# A nanobody against the helical face of a D-alanyl carrier protein

A phenylalanine on a helix stood at the center of this binding site, with hydrophobic side chains to one side and acidic ones close by. The target was the D-alanyl carrier protein from Niallia, and the binder was a nanobody of 123 residues. All structures and effects of substitutions described here were computed predictions rather than measurements.

Target sequence: MDFKEKVLQVIAEVCQDDVVKEELDLDLFDSGIIDSFGTVELLFQFDDQLNITVPITEFDRDTWNTPNAIVDRLNELK

Starting nanobody: EVQLLESGGGEVQPGGSLRLSCAASGFTISNYRTSWYRQAPGKQREWVSTINRRGLILYAESVKGRFTISRDNAKNTLYLQMSSLRAEDTAVYYCAKALGPGALLFNPDNIYWGQGTLVTVKP

This is the structural model for those sequences.
């Protein structure tokens, strides 16, 4: 499984919704699919599953707001 | 057999401090996400803090700056240092272990629970 597919799978598991693998530019926060609690889970899952530690100060709902944006941000940190 | 044994609860004045301990057996705490949750009377259990296998720590917003999670790997023990306690912190506090490295924190089916220790904040 390539990196993008791994990230999308993690997001889908946290959101409990496979739409995040199809609608890669869907704003996850504005749509209500994810909230601050799901954000905490994402950060733990990125660390546990991908070995990428996202600083809490870097995570920001304006720039980490879509599946594509999350993939791009994680590629910069890996 | 997995066991989680909480201790350190008690009665405390507002603004006070307590340190909770959770002695773990049957697994190595540094290999799993381990957490504190709490349940106030008549409310659903809520997440307080988690430390994962790599040492990433996150807190619920309601306790940030007042509570500190830690672990002692040599003693296989998880801690919660609570300070600046408020009446709304009154609850049974539970130690918890994720069932596996990918287990979701917020699905109760993925969590092994301790028995809890009562914290009461009174005037």
């Amino acid at each position: 499984m390539d990196f993008k597919e791994k990230v999308l799978q993690v997001i889908a598991e946290v959101c409990q919704d496979d739409v995040v693998k199809e609608e890669l530019d869907l704003d996850l926060f504005d749509s209500g699919i994810i909230d601050s609690f799901g954000t905490v889970e994402l950060l733990f899952q990125f660390d546990d599953q991908l070995n990428i530690t996202v600083p809490i100060t870097e995570f920001d709902r304006d720039t980490w707001n879509t599946p594509n944006a999350i993939v791009d941000r994680l590629n910069e940190l890996k | 057999e997995v066991q989680l044994l909480e201790s350190g609860g008690g009665e405390v004045q507002p603004g006070g401090s307590l340190r909770l301990s959770c002695a773990a057996s049957g697994f190595t705490i540094s290999n799993y996400r381990t957490s504190w949750y709490r349940q106030a009377p008549g409310k659903q259990r809520e997440w307080v803090s988690t430390i994962n296998r790599r040492g990433l720590i996150l807190y619920a917003e309601s306790v940030k700056g007042r509570f500190t999670i830690s672990r002692d790997n040599a003693k296989n023990t998880l801690y919660l240092q609570m300070s600046s306690l408020r009446a709304e912190d009154t609850a049974v506090y539970y130690c918890a272990k994720a069932l596996g490295p990918g287990a979701l924190l917020f699905n109760p089916d993925n969590i092994y629970w301790g028995q809890g220790t009562l914290v009461t904040v009174k005037p």

Residues were numbered sequentially along each chain, without an antibody numbering scheme. In the starting complex, all three of the binder's variable loops, CDR1, CDR2 and CDR3, converged on target Phe44. Target Phe37, Val40 and Leu43 extended the hydrophobic surface, while Glu41, Asp47 and Asp48 offered polar partners. Each design was made by changing the binder in the best design so far, and was judged against it.

## Around target Phe44 and its acidic neighbors

The first design changed proline 101 to valine in CDR3, where the proline had only grazed target Asp48. The variant's predicted engagement with the target intensified, and Val101 was carried forward. Valine made equally little contact with Asp48, so the contacts did not explain the gain. Removing the proline ring may have let the loop settle more comfortably.

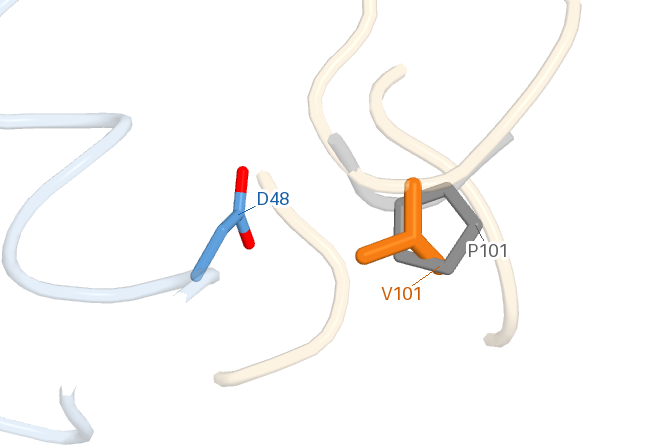
Proline 101 to valine beside target Asp48, with the old side chain in gray, the new one in orange and target residues in blue. Each close-up shows one of several predicted models, with close polar atoms joined by dashes; some don't hold up in repeat predictions, and the text doesn't count them.

In CDR2, threonine 50 to glutamate replaced a residue that lay against target Phe44. Modelled engagement waned sharply, and threonine stayed. No reliable pose emerged, but a longer, charged side chain would plausibly be costly to bury against an aromatic ring, especially on an already acidic surface.

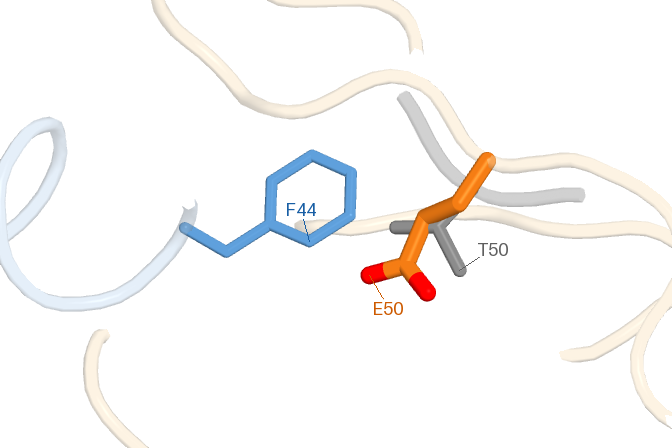
Threonine 50 to glutamate beside target Phe44.

The next design combined asparagine 52 to tyrosine in CDR2 with leucine 105 to proline in CDR3. The asparagine had touched target Phe44 and hydrogen-bonded to Asp47 and Asp48; the leucine had covered target Glu41 and Phe44, with a backbone hydrogen bond to Glu41. Together the substitutions greatly reduced predicted affinity and were dropped. The binder could not be placed with confidence. Tyrosine added bulk and proline removed a backbone hydrogen bond donor, so either could have been responsible.

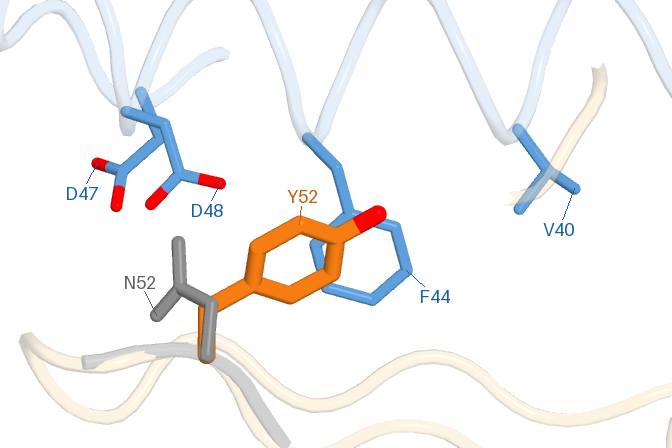
Asparagine 52 to tyrosine, laid onto the earlier design's pose, with target Val40, Phe44, Asp47 and Asp48.

Leucine 105 to valine altered that same contact with target Glu41 and Phe44, this time alone. The variant's computed grip loosened, and leucine was retained. Valine preserved the backbone hydrogen bond but lost the packing against both target residues, suggesting that it was too short to reach them.

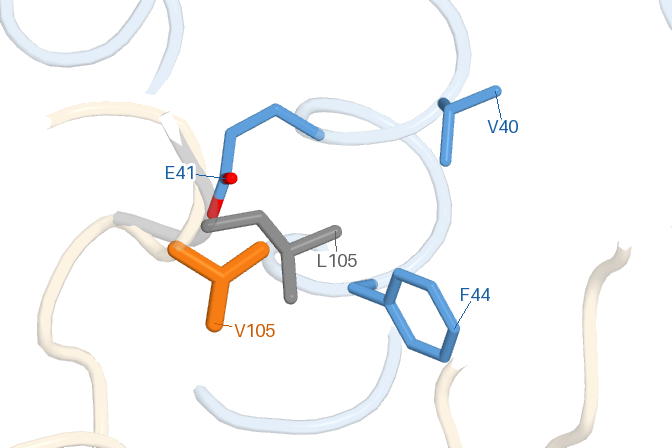
Leucine 105 to valine near target Val40, Glu41 and Phe44.

Asparagine 52 to serine returned to the residue between target Phe44, Asp47 and Asp48. It was predicted to be favorable for binding and joined Val101 in the best design so far. Serine lay against Phe44 and Asp47 and kept the hydrogen bond to Asp47.

The surrounding contacts shifted too. Binder Arg53 and Arg54 gained hydrogen bonds to target Asn51 and Thr53, respectively, and binder Leu56 reached target Leu43. Meanwhile, binder Arg33 lost its salt bridge to target Glu41, and Arg54 its bond to the backbone of target Asp47. The smaller residue probably let CDR2 seat itself better overall.

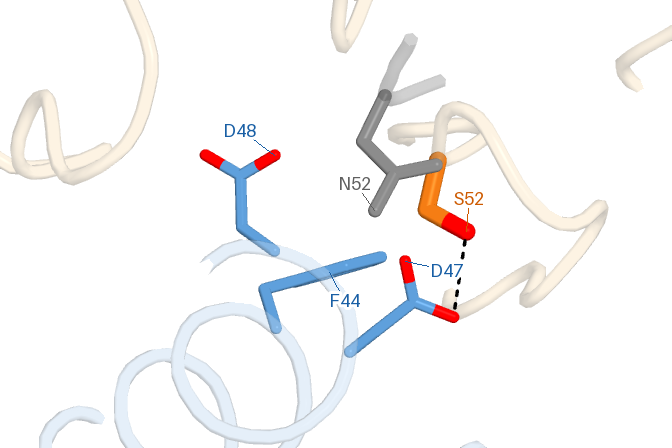
Asparagine 52 to serine among target Phe44, Asp47 and Asp48.

## CDR2, from the polar rim to the hydrophobic patch

Arginine 53 to lysine exchanged one positive side chain for another. The arginine had formed a salt bridge with target Asp48 and hydrogen bonds to that residue's backbone and to target Asn51. In predicted binding the variant was essentially unchanged, and it was not adopted. Lysine only brushed Asp48, which suggested that those polar bonds brought little net benefit, perhaps because water competed for them.

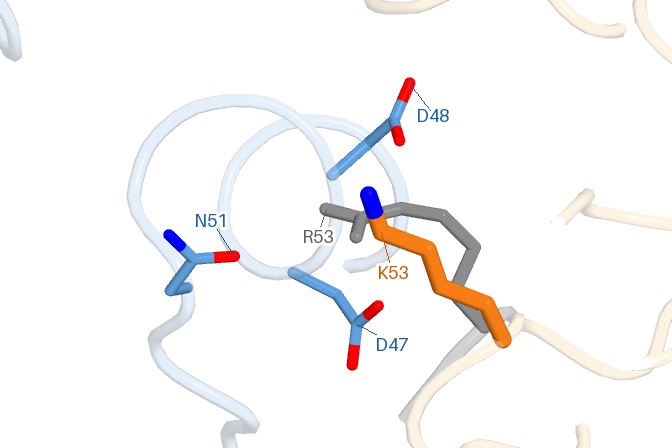
Arginine 53 to lysine near target Asp47, Asp48 and Asn51.

Leucine 58 to histidine was paired with glycine 100 to serine in CDR3. The leucine had rested on a patch formed by target Val40, Leu43, Phe44 and Ile56, while the glycine had scarcely met target Asp48. The variant's expected engagement faded markedly, and neither change was kept. Histidine lost Leu43, serine made no lasting contact, and CDR3's backbone hydrogen bonds rearranged, losing target Asp48 and one link to Glu41 while gaining Gln45. A polar ring on the patch, a disturbed loop, or both could have accounted for the loss.

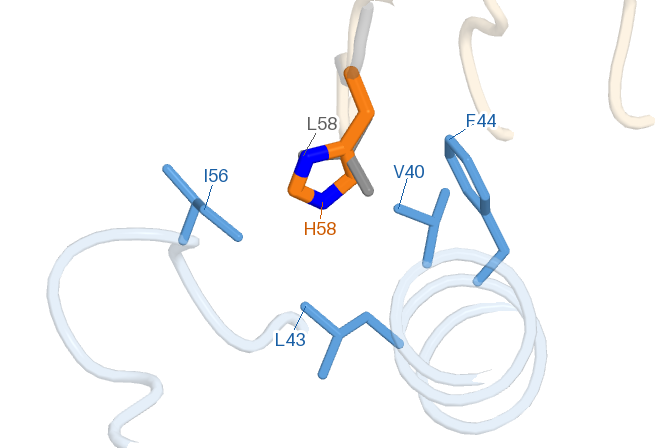
Leucine 58 to histidine against target Val40, Leu43, Phe44 and Ile56.

Serine 52 to tyrosine replaced the side chain that touched target Phe44 and hydrogen-bonded to Asp47. Predicted engagement of the target waned steeply, so serine remained. There was no dependable pose to inspect, but tyrosine alone was enough to do the damage, probably because its ring did not fit the space.

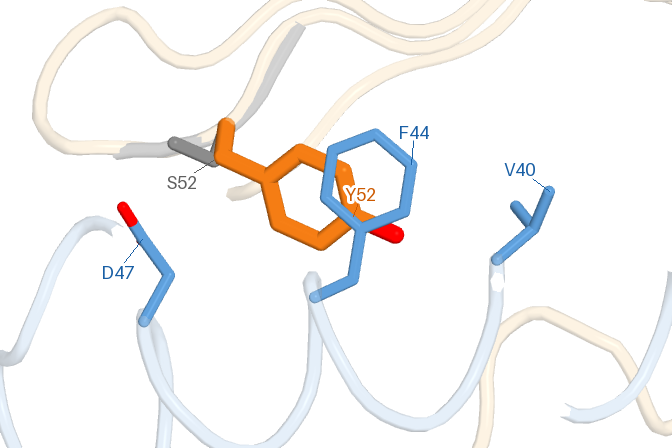
Serine 52 to tyrosine, laid onto the earlier design's pose, with target Val40, Phe44 and Asp47.

Arginine 33 to leucine in CDR1 came together with leucine 58 to isoleucine. The arginine had touched target Phe44 and formed a salt bridge with Asp48, and the leucine had covered the hydrophobic patch. The substitutions enhanced modelled affinity, and both were carried forward. Binder Leu33 packed against target Phe44 and Asp48, Ile58 kept all of its predecessor's partners, and binder Leu56 lost contact with target Asp47. A snugger nonpolar enclosure of Phe44 may have outweighed the lost salt bridge, although neither substitution could be credited separately.

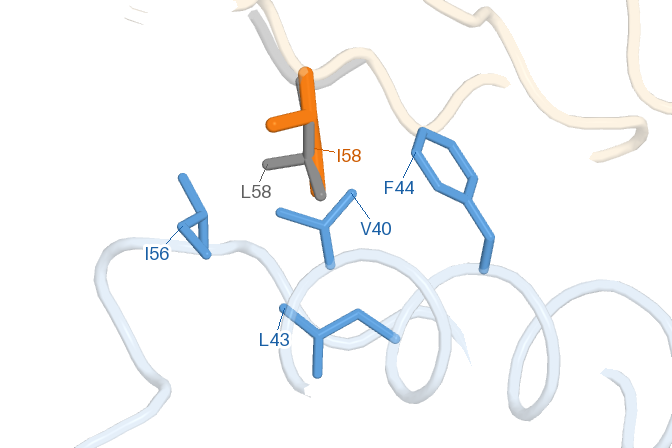
Leucine 58 to isoleucine against target Val40, Leu43, Phe44 and Ile56.

Isoleucine 51 to methionine changed a CDR2 residue with only a glancing contact to target Phe44. The predicted grip neither tightened nor loosened appreciably, and isoleucine stayed. Methionine was just as peripheral, which probably explained the indifference, although binder Leu56 did regain target Asp47.

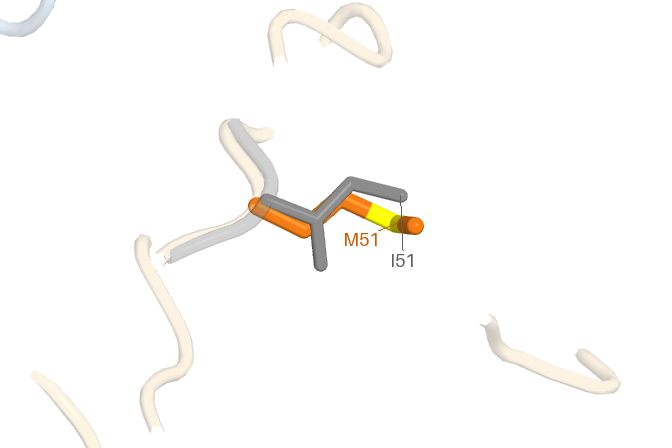
Isoleucine 51 to methionine, with no target residue close enough to be drawn.

Another design combined arginine 53 to lysine with isoleucine 111 to leucine in CDR3. The arginine had bonded to target Asp48 and Asn51, whereas the isoleucine had no consistent target contact. The pair was computed to be favorable for binding and was adopted. Lysine kept the packing and the bond to the backbone of Asp48 but gave up the salt bridge and the bond to Asn51. Binder Leu111 still had no steady partner on the target, and binder Leu56 again touched target Asp47. These contacts offered no clear explanation.

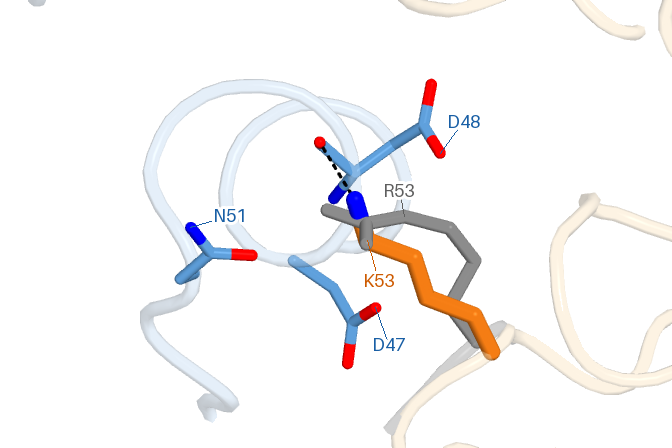
Arginine 53 to lysine beside target Asp47, Asp48 and Asn51.

Lysine 53 to arginine then reversed the change next to target Asp48 while leaving binder Leu111 in place. In modelled binding the variant was about the same, so lysine stayed. Arginine recovered the salt bridge and the bond to target Asn51 to no evident advantage. The preceding gain therefore probably came from Leu111, perhaps through an indirect effect on the shape of CDR3.

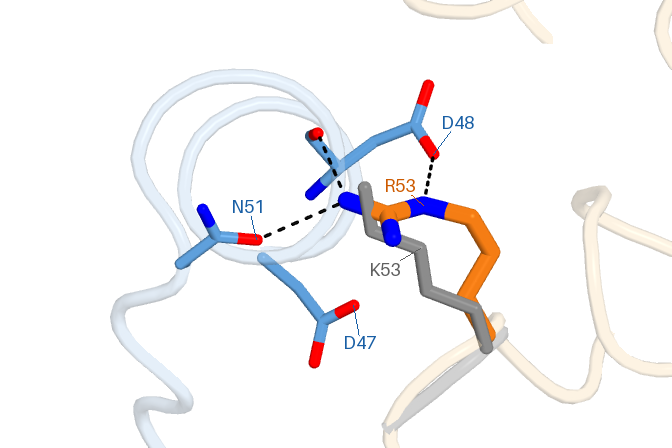
Lysine 53 to arginine beside target Asp47, Asp48 and Asn51.

## The patch around target Val40, Leu43 and Ile56

Isoleucine 58 to tryptophan put an aromatic side chain where isoleucine had contacted target Val40, Leu43, Phe44 and Ile56. The variant's computed engagement faded, and it was set aside. Tryptophan touched the same residues, so the identity of its partners did not explain the decline. Its broad, rigid ring may have fitted them less well.

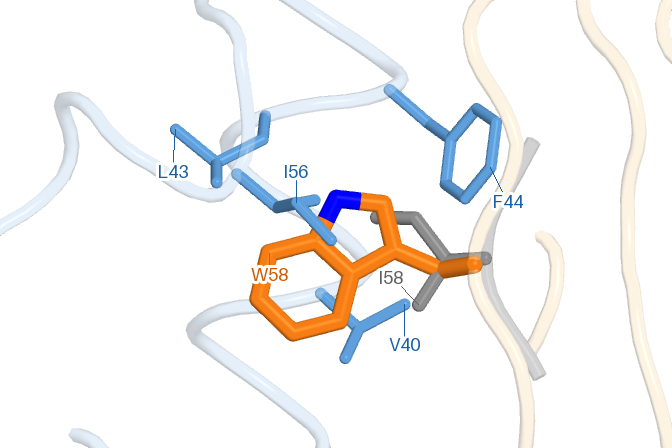
Isoleucine 58 to tryptophan against target Val40, Leu43, Phe44 and Ile56.

Isoleucine 58 to methionine, on the same patch, was combined with leucine 105 to tyrosine, where leucine had lain over target Glu41 and Phe44. Predicted engagement waned greatly, and both were discarded. Methionine kept the patch contacts, and tyrosine even added packing against target Gln45 and a hydrogen bond to Asp48, while binder Leu104 reached target Val14. The added contacts left the loss unexplained, though strain at either position was possible.

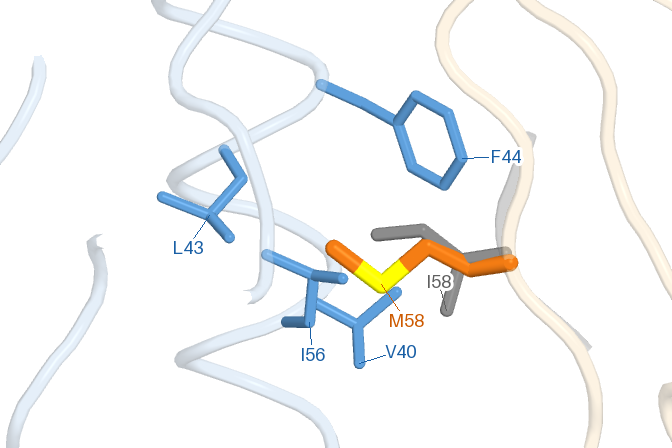
Isoleucine 58 to methionine against target Val40, Leu43, Phe44 and Ile56.

Isoleucine 58 to tryptophan appeared again, now with glycine 102 to asparagine in CDR3. The isoleucine had covered the patch, and the glycine's backbone had hydrogen-bonded to target Asp48. The substitutions severely reduced expected affinity and were not kept. No trustworthy pose was obtained. Since tryptophan alone had cost less, asparagine probably added to the harm, perhaps by crowding a turn suited to glycine.

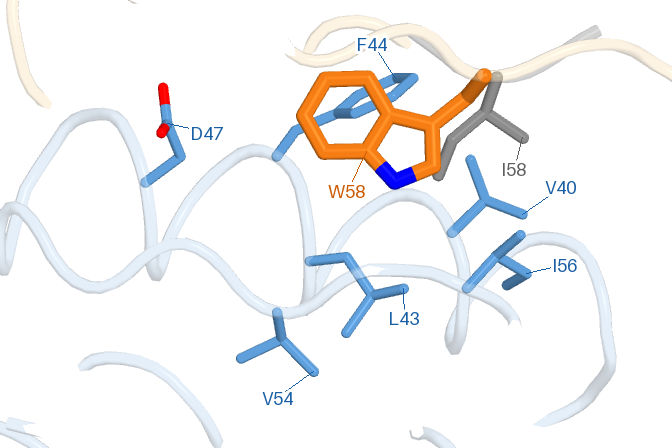
Isoleucine 58 to tryptophan with target Val40, Leu43, Phe44, Asp47, Val54 and Ile56.

Serine 52 to threonine and isoleucine 58 to threonine changed both the contact with target Phe44 and Asp47 and the cover over the patch. The modelled grip loosened considerably, and the best design so far stood. Binder Thr52 kept serine's contacts, but Thr58 lost target Val40 and Leu43. Binder Leu56 and Leu105 also lost packing, despite some gains nearby. A shorter, more polar residue probably served the patch poorly, although the extra methyl group at position 52 could also have contributed.

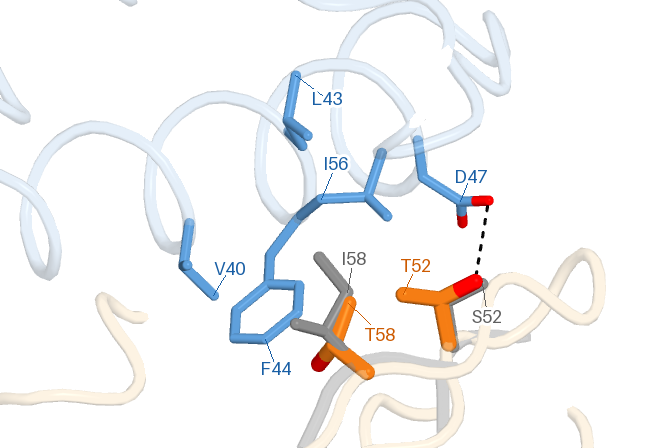
Isoleucine 58 to threonine and serine 52 to threonine with target Val40, Leu43, Phe44, Asp47 and Ile56.

## CDR3 along the target helix

Serine 52 to histidine was paired with phenylalanine 106 to lysine. The serine had met target Phe44 and Asp47; the phenylalanine had lain against target Phe37, Val40 and Glu41, with a backbone hydrogen bond to Glu41. The pair was predicted to be highly unfavorable for binding and was dropped. The binder's placement became uncertain. Histidine may have crowded position 52, and lysine may have put charge on a largely nonpolar surface, but their effects could not be separated.

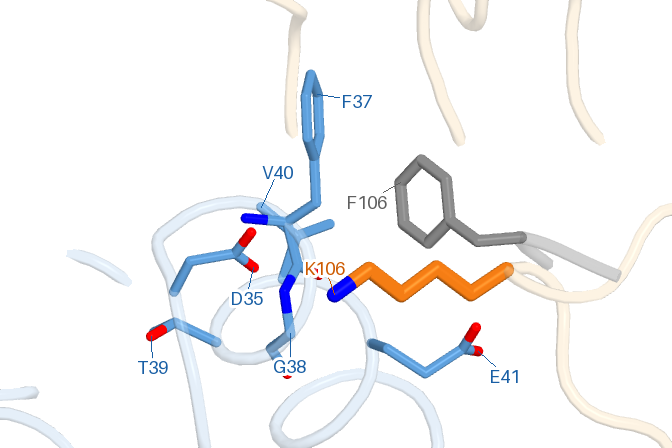
Phenylalanine 106 to lysine, laid onto the earlier design's pose, near target residues including Phe37, Val40 and Glu41.

Valine 101 to isoleucine lengthened a side chain that by then rested against target Asp48 and Gln49. Computed binding was effectively unchanged, and valine was retained. Isoleucine touched the same residues, so its extra carbon apparently found little more to cover.

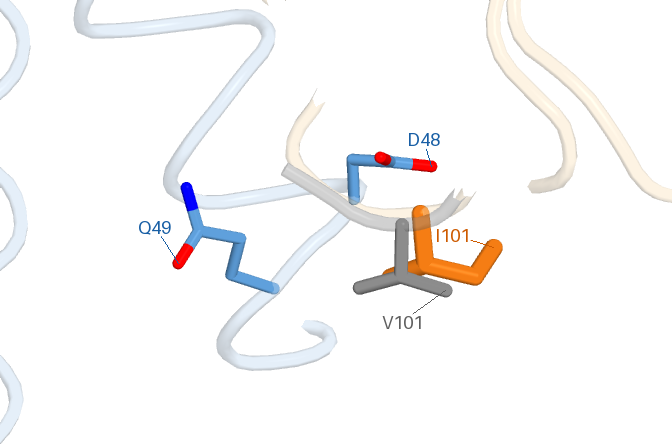
Valine 101 to isoleucine beside target Asp48 and Gln49.

Leucine 105 to arginine placed a positive charge where leucine had packed against target Glu41 and Phe44. The variant's predicted engagement faded, and leucine stayed. Arginine kept those contacts and added a salt bridge to Glu41. However, neighboring binder Phe106 lost target Val40 and its backbone bond to Glu41, while picking up target Val14. The new charge pair apparently did not repay that disturbance.

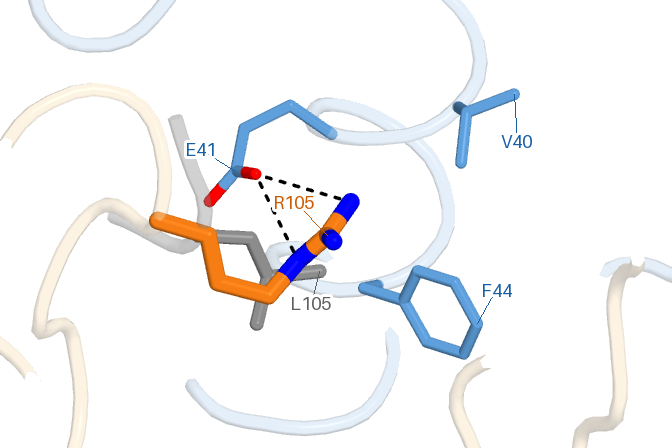
Leucine 105 to arginine near target Val40, Glu41 and Phe44.

## The interface as a whole

The best design overall carried arginine 33 to leucine, asparagine 52 to serine, arginine 53 to lysine, leucine 58 to isoleucine, proline 101 to valine and isoleucine 111 to leucine. It was predicted to bind far better than the starting nanobody, with a confidently modelled interface.

Final nanobody: EVQLLESGGGEVQPGGSLRLSCAASGFTISNYLTSWYRQAPGKQREWVSTISKRGLIIYAESVKGRFTISRDNAKNTLYLQMSSLRAEDTAVYYCAKALGVGALLFNPDNLYWGQGTLVTVKP

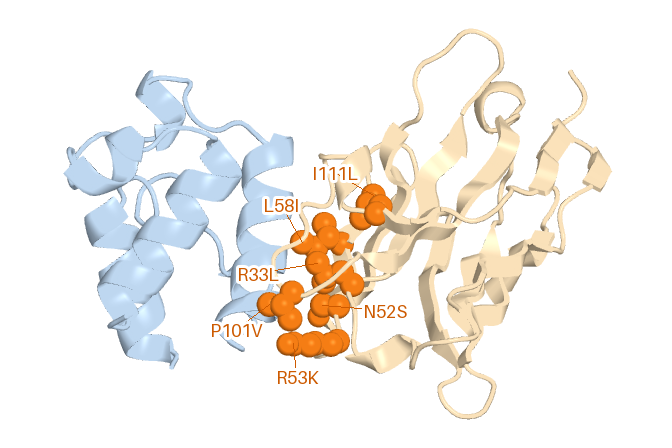
The whole final complex, with the target in pale blue, the binder in pale orange and side chains that differ from the start as orange spheres.

The predictions favored a binder that enclosed target Phe44 with uncharged side chains of modest size: Leu33, Thr50, Ser52, Leu56, Ile58 and Leu105. Binder position 52 did best with a small residue that hydrogen-bonded to target Asp47, position 58 with a branched aliphatic residue spanning the hydrophobic patch, and position 105 with leucine's reach. Binder Phe106 covered target Phe37 and Val40, while the CDR3 backbone bonded to target Glu41, Gln45 and Asp48. At the margins, binder position 53 accepted lysine or arginine, position 101 accepted valine or isoleucine, and leucine seemed preferable at 111.

The predictions argued against glutamate at binder position 50, tyrosine at 52, tryptophan at 58, and valine or arginine at 105. Polar residues at 58 and replacements of Gly102 or Phe106 were also suspect, though seen only in paired substitutions. Despite the site's acidity, the predictions favored a close fit around target Phe44 over additional salt bridges.